# Refining a minibinder against a HicA toxin

The target is a bacterial HicA family toxin from a type II toxin-antitoxin system, and the binder is a 77-residue miniprotein.

Target sequence, possibly a single domain: MSALRKLYERIKNNPNQVRFDELRKLLLRAGFKERQPGKGSSHYTYVKGGKLVTVPKHSKPVKAAYVKQVIKALEGELPDE

Starting binder: EEKFLIDKNSTIVISAAIIIAEEEDGFKDFDDFVVKHTDSFNDFAKKQKGKVMTEKELKKAVKKFLLENFGIKFKNQ

The two are predicted to dock like this:
Amino acid sequence: MSALRKLYERIKNNPNQVRFDELRKLLLRAGFKERQPGKGSSHYTYVKGGKLVTVPKHSKPVKAAYVKQVIKALEGELPDE
Amino acid sequence: EEKFLIDKNSTIVISAAIIIAEEEDGFKDFDDFVVKHTDSFNDFAKKQKGKVMTEKELKKAVKKFLLENFGIKFKNQ
């Protein structure tokens, strides 16, 4: 199991105490494109192939609600290795 | 212009709602609101299943849903 797959599975199994950088790594490695937040916003938006998900930066840890949405968006988007 | 396929899960609808709240001075703890009402967002997404929308169209549909089902209004509505 790749390091990326291990990270995904760990976060899926425990969506608490997850850092923004961990979610960003998964999303970028899965091929999502990152949009910078608008003025005054801390939410980064990730887009791929008709999928859309937002994640706050500077929240530590990232609230589990956001983590769960990222995990759902990544379904089928990570390599099987 | 990017187009989004609405599927049966609520992820794209929830994300759009959060983006709207961030852009239009939504209320505090809007993410807690979304978690509390996940079933309603899922039901809305199921009703939209198979539709293809631009981001602007998606935001408009979600704003309408929030107003009609929760009475939530944003500045530019």

The site spans target strands carrying R35, H43, V47 and K51 to T54, nearby loops with S41, G50 and K63, and a helical surface from A65 to A73. The binder meets it mainly through its first helix and first strand.

Nothing here has been made or assayed; all structures and binding effects are predictions. Each mutant is built on the running best, initially the starting binder, and compared with it. Substitutions always refer to the binder.

## 1. T11K + S15Y

T11K + S15Y is predicted to impair binding. In the first helix, binder T11 hydrogen-bonds to target Q69, while S15 sits against target L52 and V53 and bonds to the L52 backbone. The mutant cannot be placed reliably. Larger side chains may crowd this face, though neither can be blamed alone.

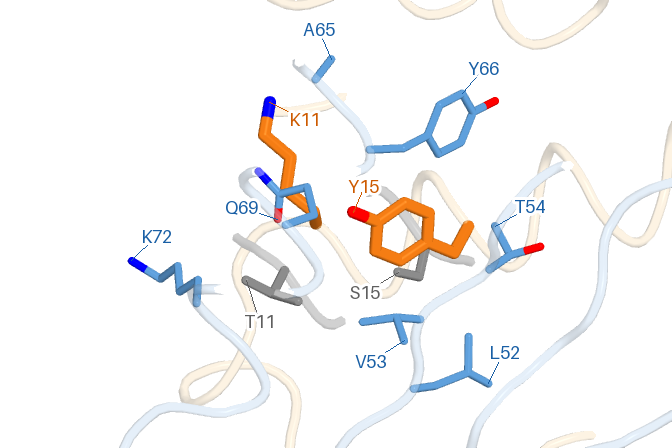
T11K + S15Y near target L52, V53 and Q69, with old side chains gray, new ones orange and target residues blue. These views use one predicted model apiece and draw its polar contacts as dashes; the discussion ignores those that don't recur across predictions.

## 2. E2Q + F4A

With E2Q + F4A, computed binding goes down. Binder E2 originally touches target V47, and the F4 ring nestles among target V47, G50, K51 and L52. No dependable pose emerges for the mutant. Losing the ring's broad nonpolar surface is a plausible cause, but E2Q may contribute.

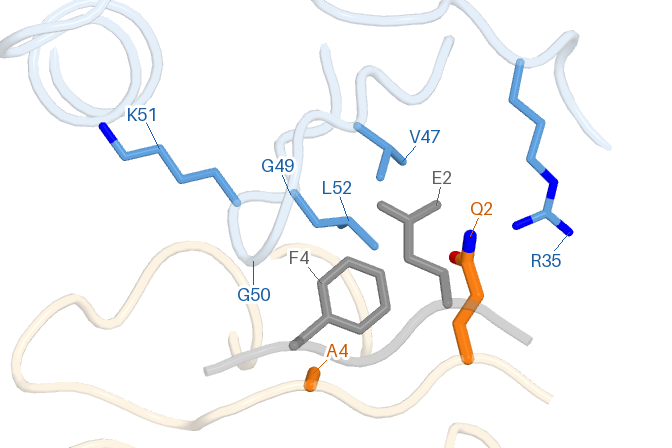
E2Q + F4A beside target R35, V47, G50, K51 and L52.

## 3. E22D

E22D is predicted to be harmless, without being helpful. Like glutamate, the shorter aspartate hydrogen-bonds to target S41 and H43 and rests against the histidine, so either acid appears to reach this polar patch. The starting binder remains the running best.

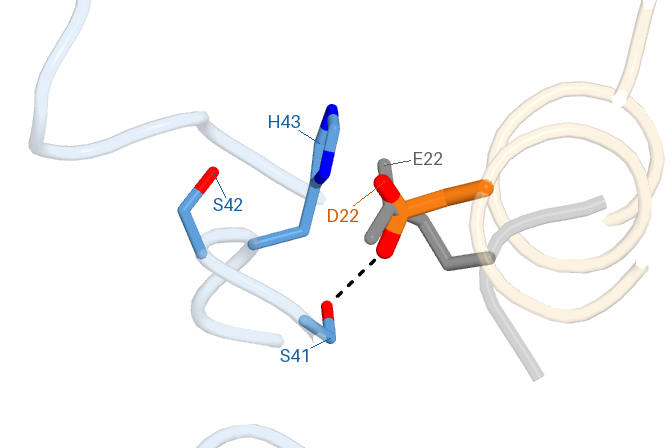
E22D beside target S41, S42 and H43.

## 4. F4K + I12E

The modelled interaction gets weaker with F4K + I12E. Binder F4 and I12 both cover target L52, and their replacements leave the binding geometry uncertain. Charged groups are costly to pull out of water, which probably makes this pair a poor match for a greasy patch.

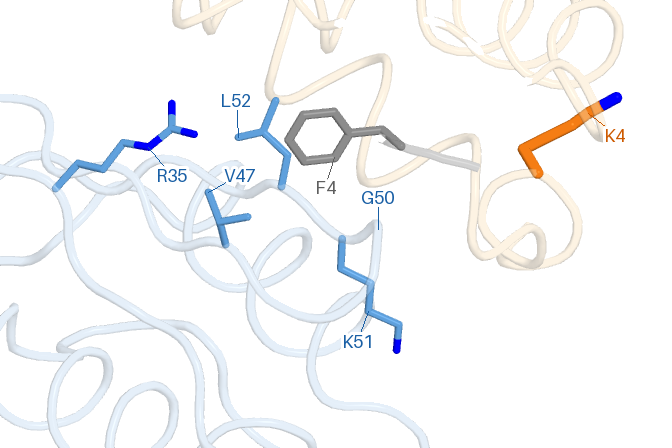
F4K laid onto the earlier design's pose, near target V47, G50, K51 and L52.

## 5. E24D

E24D leaves computed binding about level and is not kept. Neither acid in this binder loop contacts the target steadily. Elsewhere, binder E2 gains a hydrogen bond to the target G49 backbone while binder D31 loses its salt bridge to target K63, changes that may offset each other.

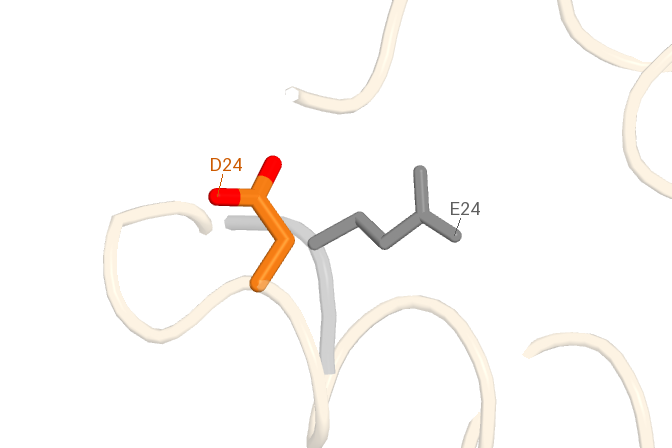
E24D, with no target residue close enough to draw.

## 6. I12T

I12T is predicted to improve binding and gives a new running best. Threonine preserves isoleucine's packing against target L52 and adds a hydrogen bond to its backbone. A branched side chain with a hydroxyl seems well suited to a strand offering both nonpolar surface and polar backbone.

Binder L5 and N9 also gain hydrogen bonds to the backbones of target G50 and K72, respectively, and binder T11 meets target V53. In exchange, binder I18 leaves target H43, and binder D31 loses its hydrogen bond to target Y66.

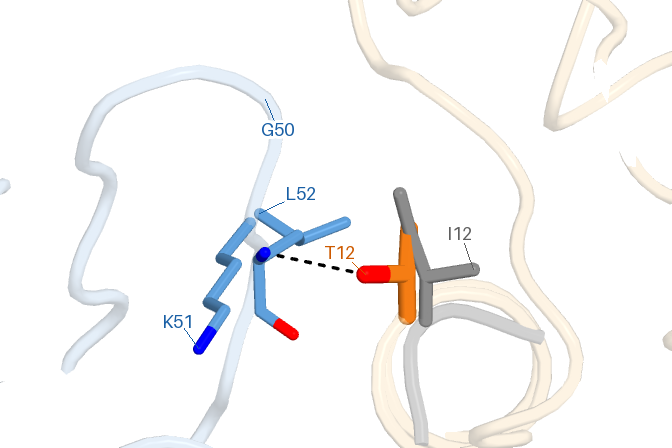
I12T beside target G50, K51 and L52.

## 7. T11V + E22D

Computed binding goes up with T11V + E22D, and both are carried forward. Binder T11 contacts target V53, Q69 and A73, with a hydrogen bond to Q69; the nonpolar valine lies against target V53 and K72. Binder E22 only leans on target H43 in this background, whereas D22 also hydrogen-bonds to S41 and H43. Binder N9 loses its bond to target K72.

E22D alone is neutral in mutant 3, but there glutamate already makes those bonds, so the credit here remains unresolved.

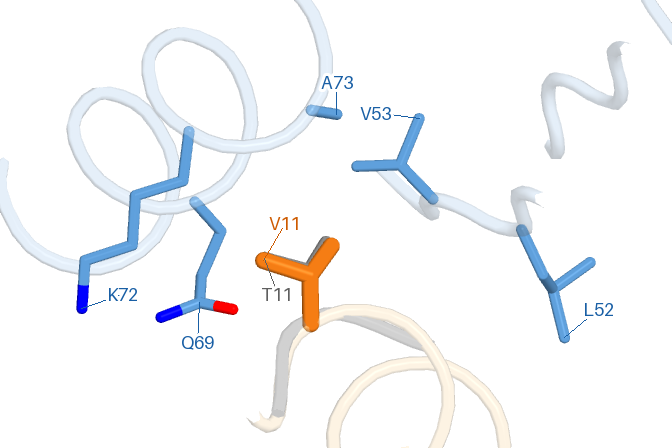
T11V among target V53, Q69, K72 and A73.

## 8. K3Y + D7E

K3Y + D7E strengthens the modelled interaction and becomes the running best. Both lie in binder loops. Tyrosine, like lysine, only grazes target G50, while E7 brushes target K51 where D7 has no steady partner. Such faint contacts do not explain the gain.

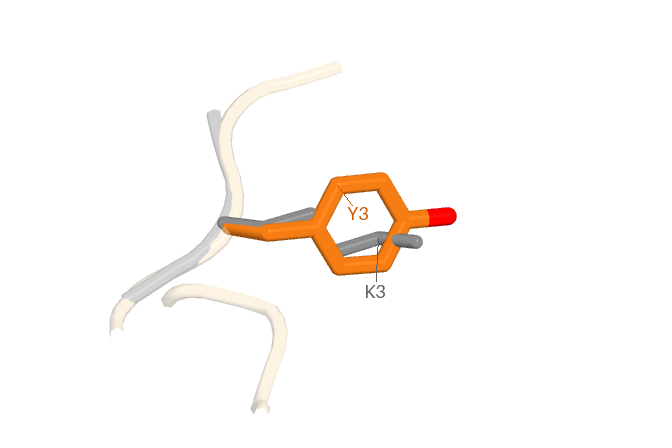
K3Y, with no target residue near enough to show.

## 9. V35E

V35E makes no clear difference to predicted binding and is set aside. In the binder's second helix, glutamate rests against target A65, which valine hardly reaches. Meanwhile, binder V11 loses contact with target V53.

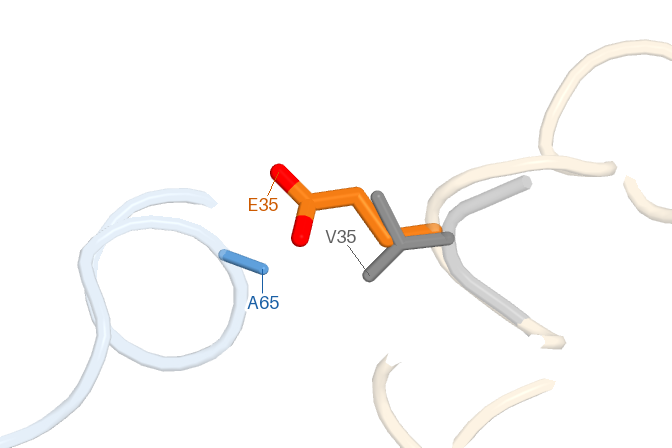
V35E next to target A65.

## 10. E55L

E55L is predicted to be harmful. From the binder's third helix, E55 forms a salt bridge with target R35, whereas leucine merely skims target L52. Losing the charge pair is the likely cost, although binder V11 also leaves target V53, and binder D31 loses the hydrogen bond to target Y66 that it has regained in the running best.

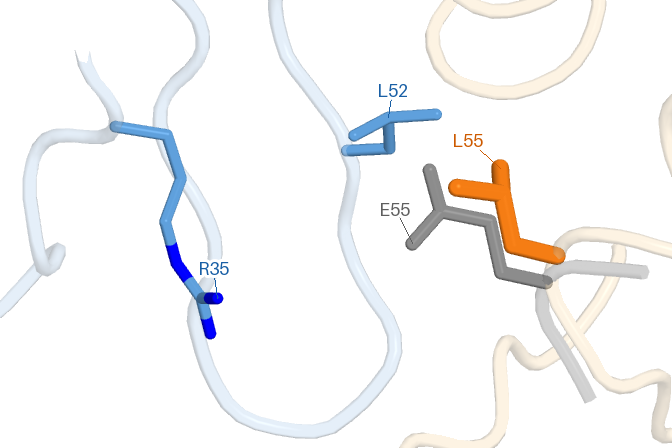
E55L near target R35 and L52.

## 11. L67E

L67E lowers computed binding. Neither residue at this third-helix position has a steady target contact, yet the hydrogen bond from binder D31 to target Y66 disappears. Mutant 6 tolerates that loss, so it is an incomplete explanation. The new charge may disturb the binder's own packing.

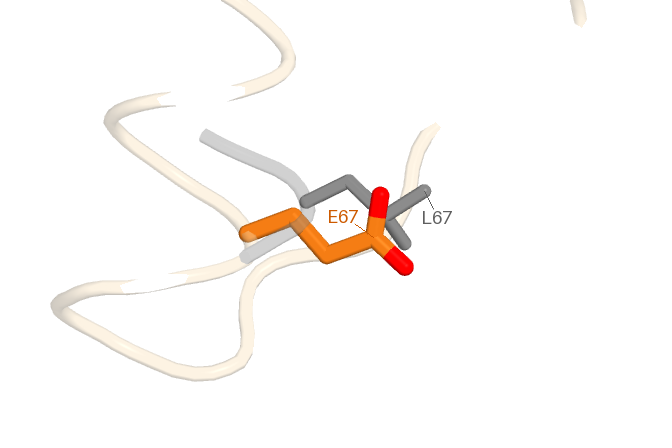
L67E, with no target residue within drawing range.

## 12. V11G + T12P

The modelled interaction gets far weaker with V11G + T12P. Binder V11 normally contacts target V53 and K72, and T12 holds target L52 through packing and a hydrogen bond. The mutant has no trustworthy placement. Glycine is flexible and proline lacks the backbone NH used in helical bonding, so together they probably disrupt the first helix.

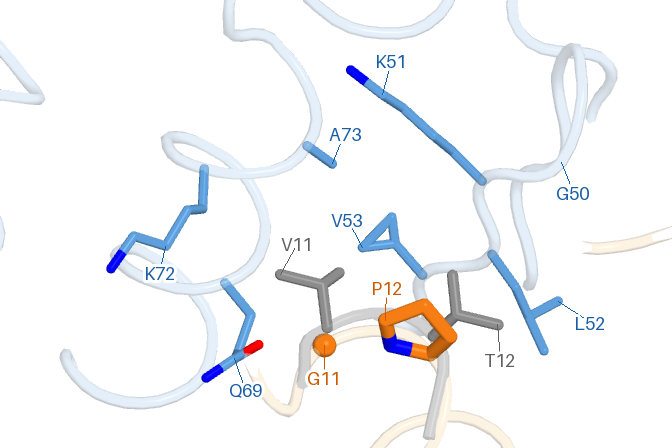
V11G + T12P near target L52, V53, Q69 and K72.

## 13. E2S + D32E

E2S + D32E is expected to impair binding. In the running best, binder E2 forms a salt bridge with target R35, while serine finds no lasting partner. Either acid at binder position 32 pairs with target K63. The contacts point toward E2S, although no mutant isolates it.

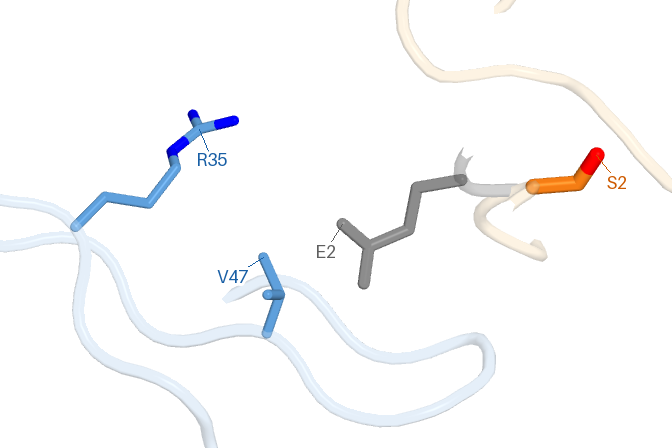
E2S near target R35 and V47.

## 14. K47E

K47E is predicted to be helpful and joins the running best. Neither side chain at this second-helix position touches the target steadily, so contacts do not account for the result. One possibility is that a more negative binder better complements the site's lysines and arginine at a distance.

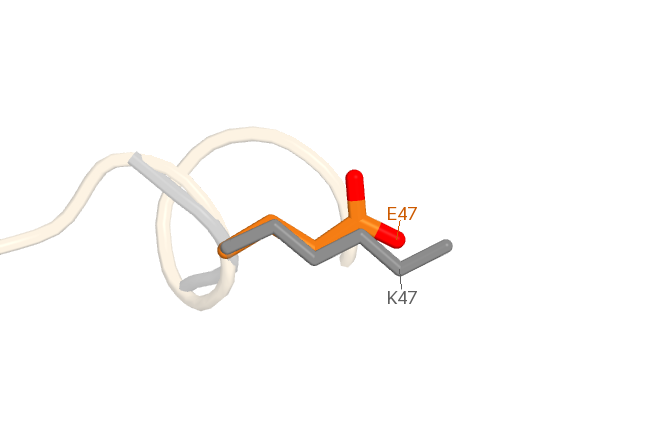
K47E, with no target residue close enough to appear.

## 15. L5I

Computed binding drops with L5I. Both residues in the binder's first strand make the same backbone-to-backbone hydrogen bond with target G50, and binder S15 even gains contact with target T54. The contacts leave the drop unexplained; perhaps isoleucine's branching fits the binder's own fold less well.

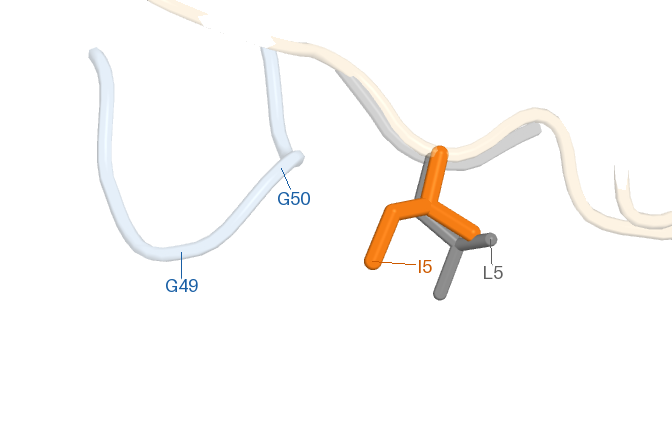
L5I beside target G49 and G50.

## 16. Q48E + M53L

Q48E + M53L is predicted to be neutral and is not adopted. These positions, in the binder's second helix and second strand, lack steady target contacts before and after. Added negative charge does not appear to guarantee a gain.

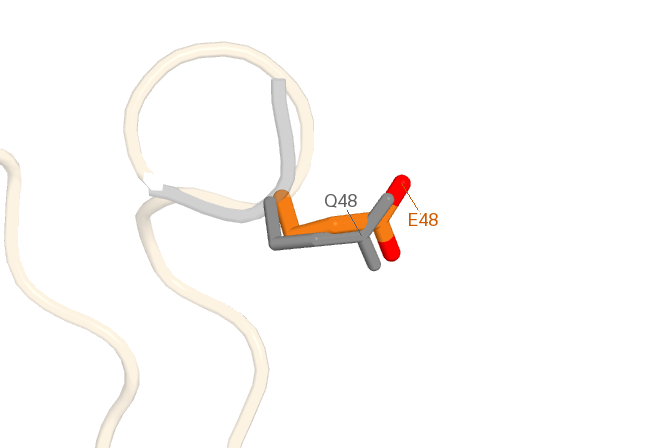
Q48E, with no target residue near enough to draw.

## 17. Y3K + V35E

With Y3K + V35E, the modelled interaction is about unchanged, and the running best stands. Binder position 3 still only grazes target G50, and E35 again makes fuller contact with target A65. Since V35E alone is neutral too, the tyrosine introduced in mutant 8 looks dispensable.

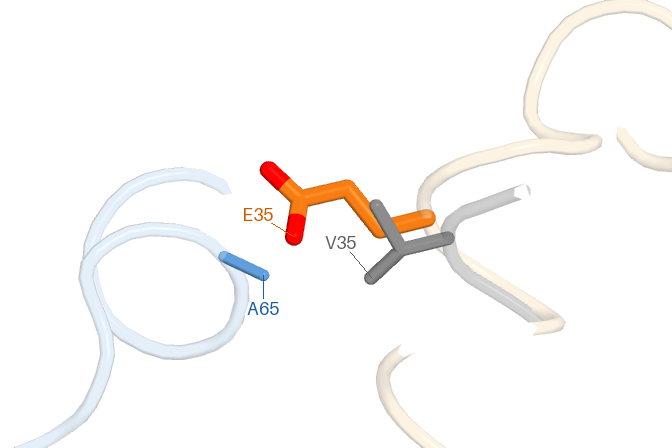
V35E alongside target A65.

## 18. Y3K + I14M

Y3K + I14M holds computed binding roughly steady and is not retained. Binder position 3 keeps its marginal contact with target G50. In the first helix, I14 rests on target Q69, which methionine scarcely reaches, while binder V35 settles against target A65, possibly compensating.

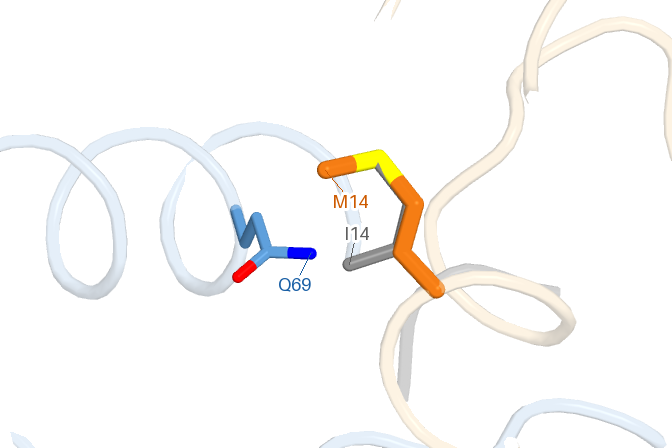
I14M next to target Q69.

## The resulting design

The overall best is mutant 14, which carries K3Y + D7E + T11V + I12T + E22D + K47E. It is predicted to bind far better than the starting binder, and its interface is modelled with confidence.

Final sequence: EEYFLIEKNSVTVISAAIIIADEEDGFKDFDDFVVKHTDSFNDFAKEQKGKVMTEKELKKAVKKFLLENFGIKFKNQ

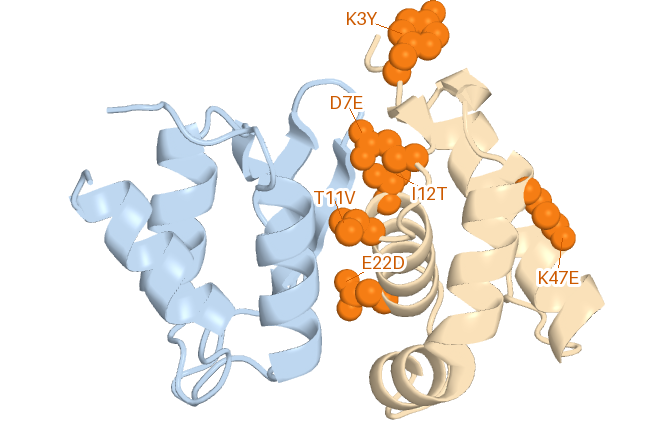
The final complex, with the target pale blue, the binder pale orange and side chains that differ from the start as orange spheres.

## What this target wants from a binder

The predictions favor an intact first helix with small hydroxyl side chains facing the target strand. Binder T12 and S15 hydrogen-bond to the backbone of target L52, and S15 also bonds to that of target T54. Around them, nonpolar binder V11, I14, I18 and I19 cover target K72, Q69, Y66, T54 and L52. On the binder's first strand, the favored residues are aromatic F4, against the target V47 and L52 patch, and leucine rather than isoleucine at position 5.

Acids suit the edges of the modelled site. Binder D22 meets target S41 and H43, binder E2 and E55 pair with target R35, and binder D31 and D32 pair with target K63. Glutamate is also favored over lysine at binder position 47, away from direct contact.

The predictions argue against removing the acids near target R35 or placing an acid at binder position 67. On the evidence of paired substitutions, they also disfavor bulky residues at binder positions 11 and 15, losing the F4 ring, charges at 4 and 12, and above all glycine and proline at 11 and 12.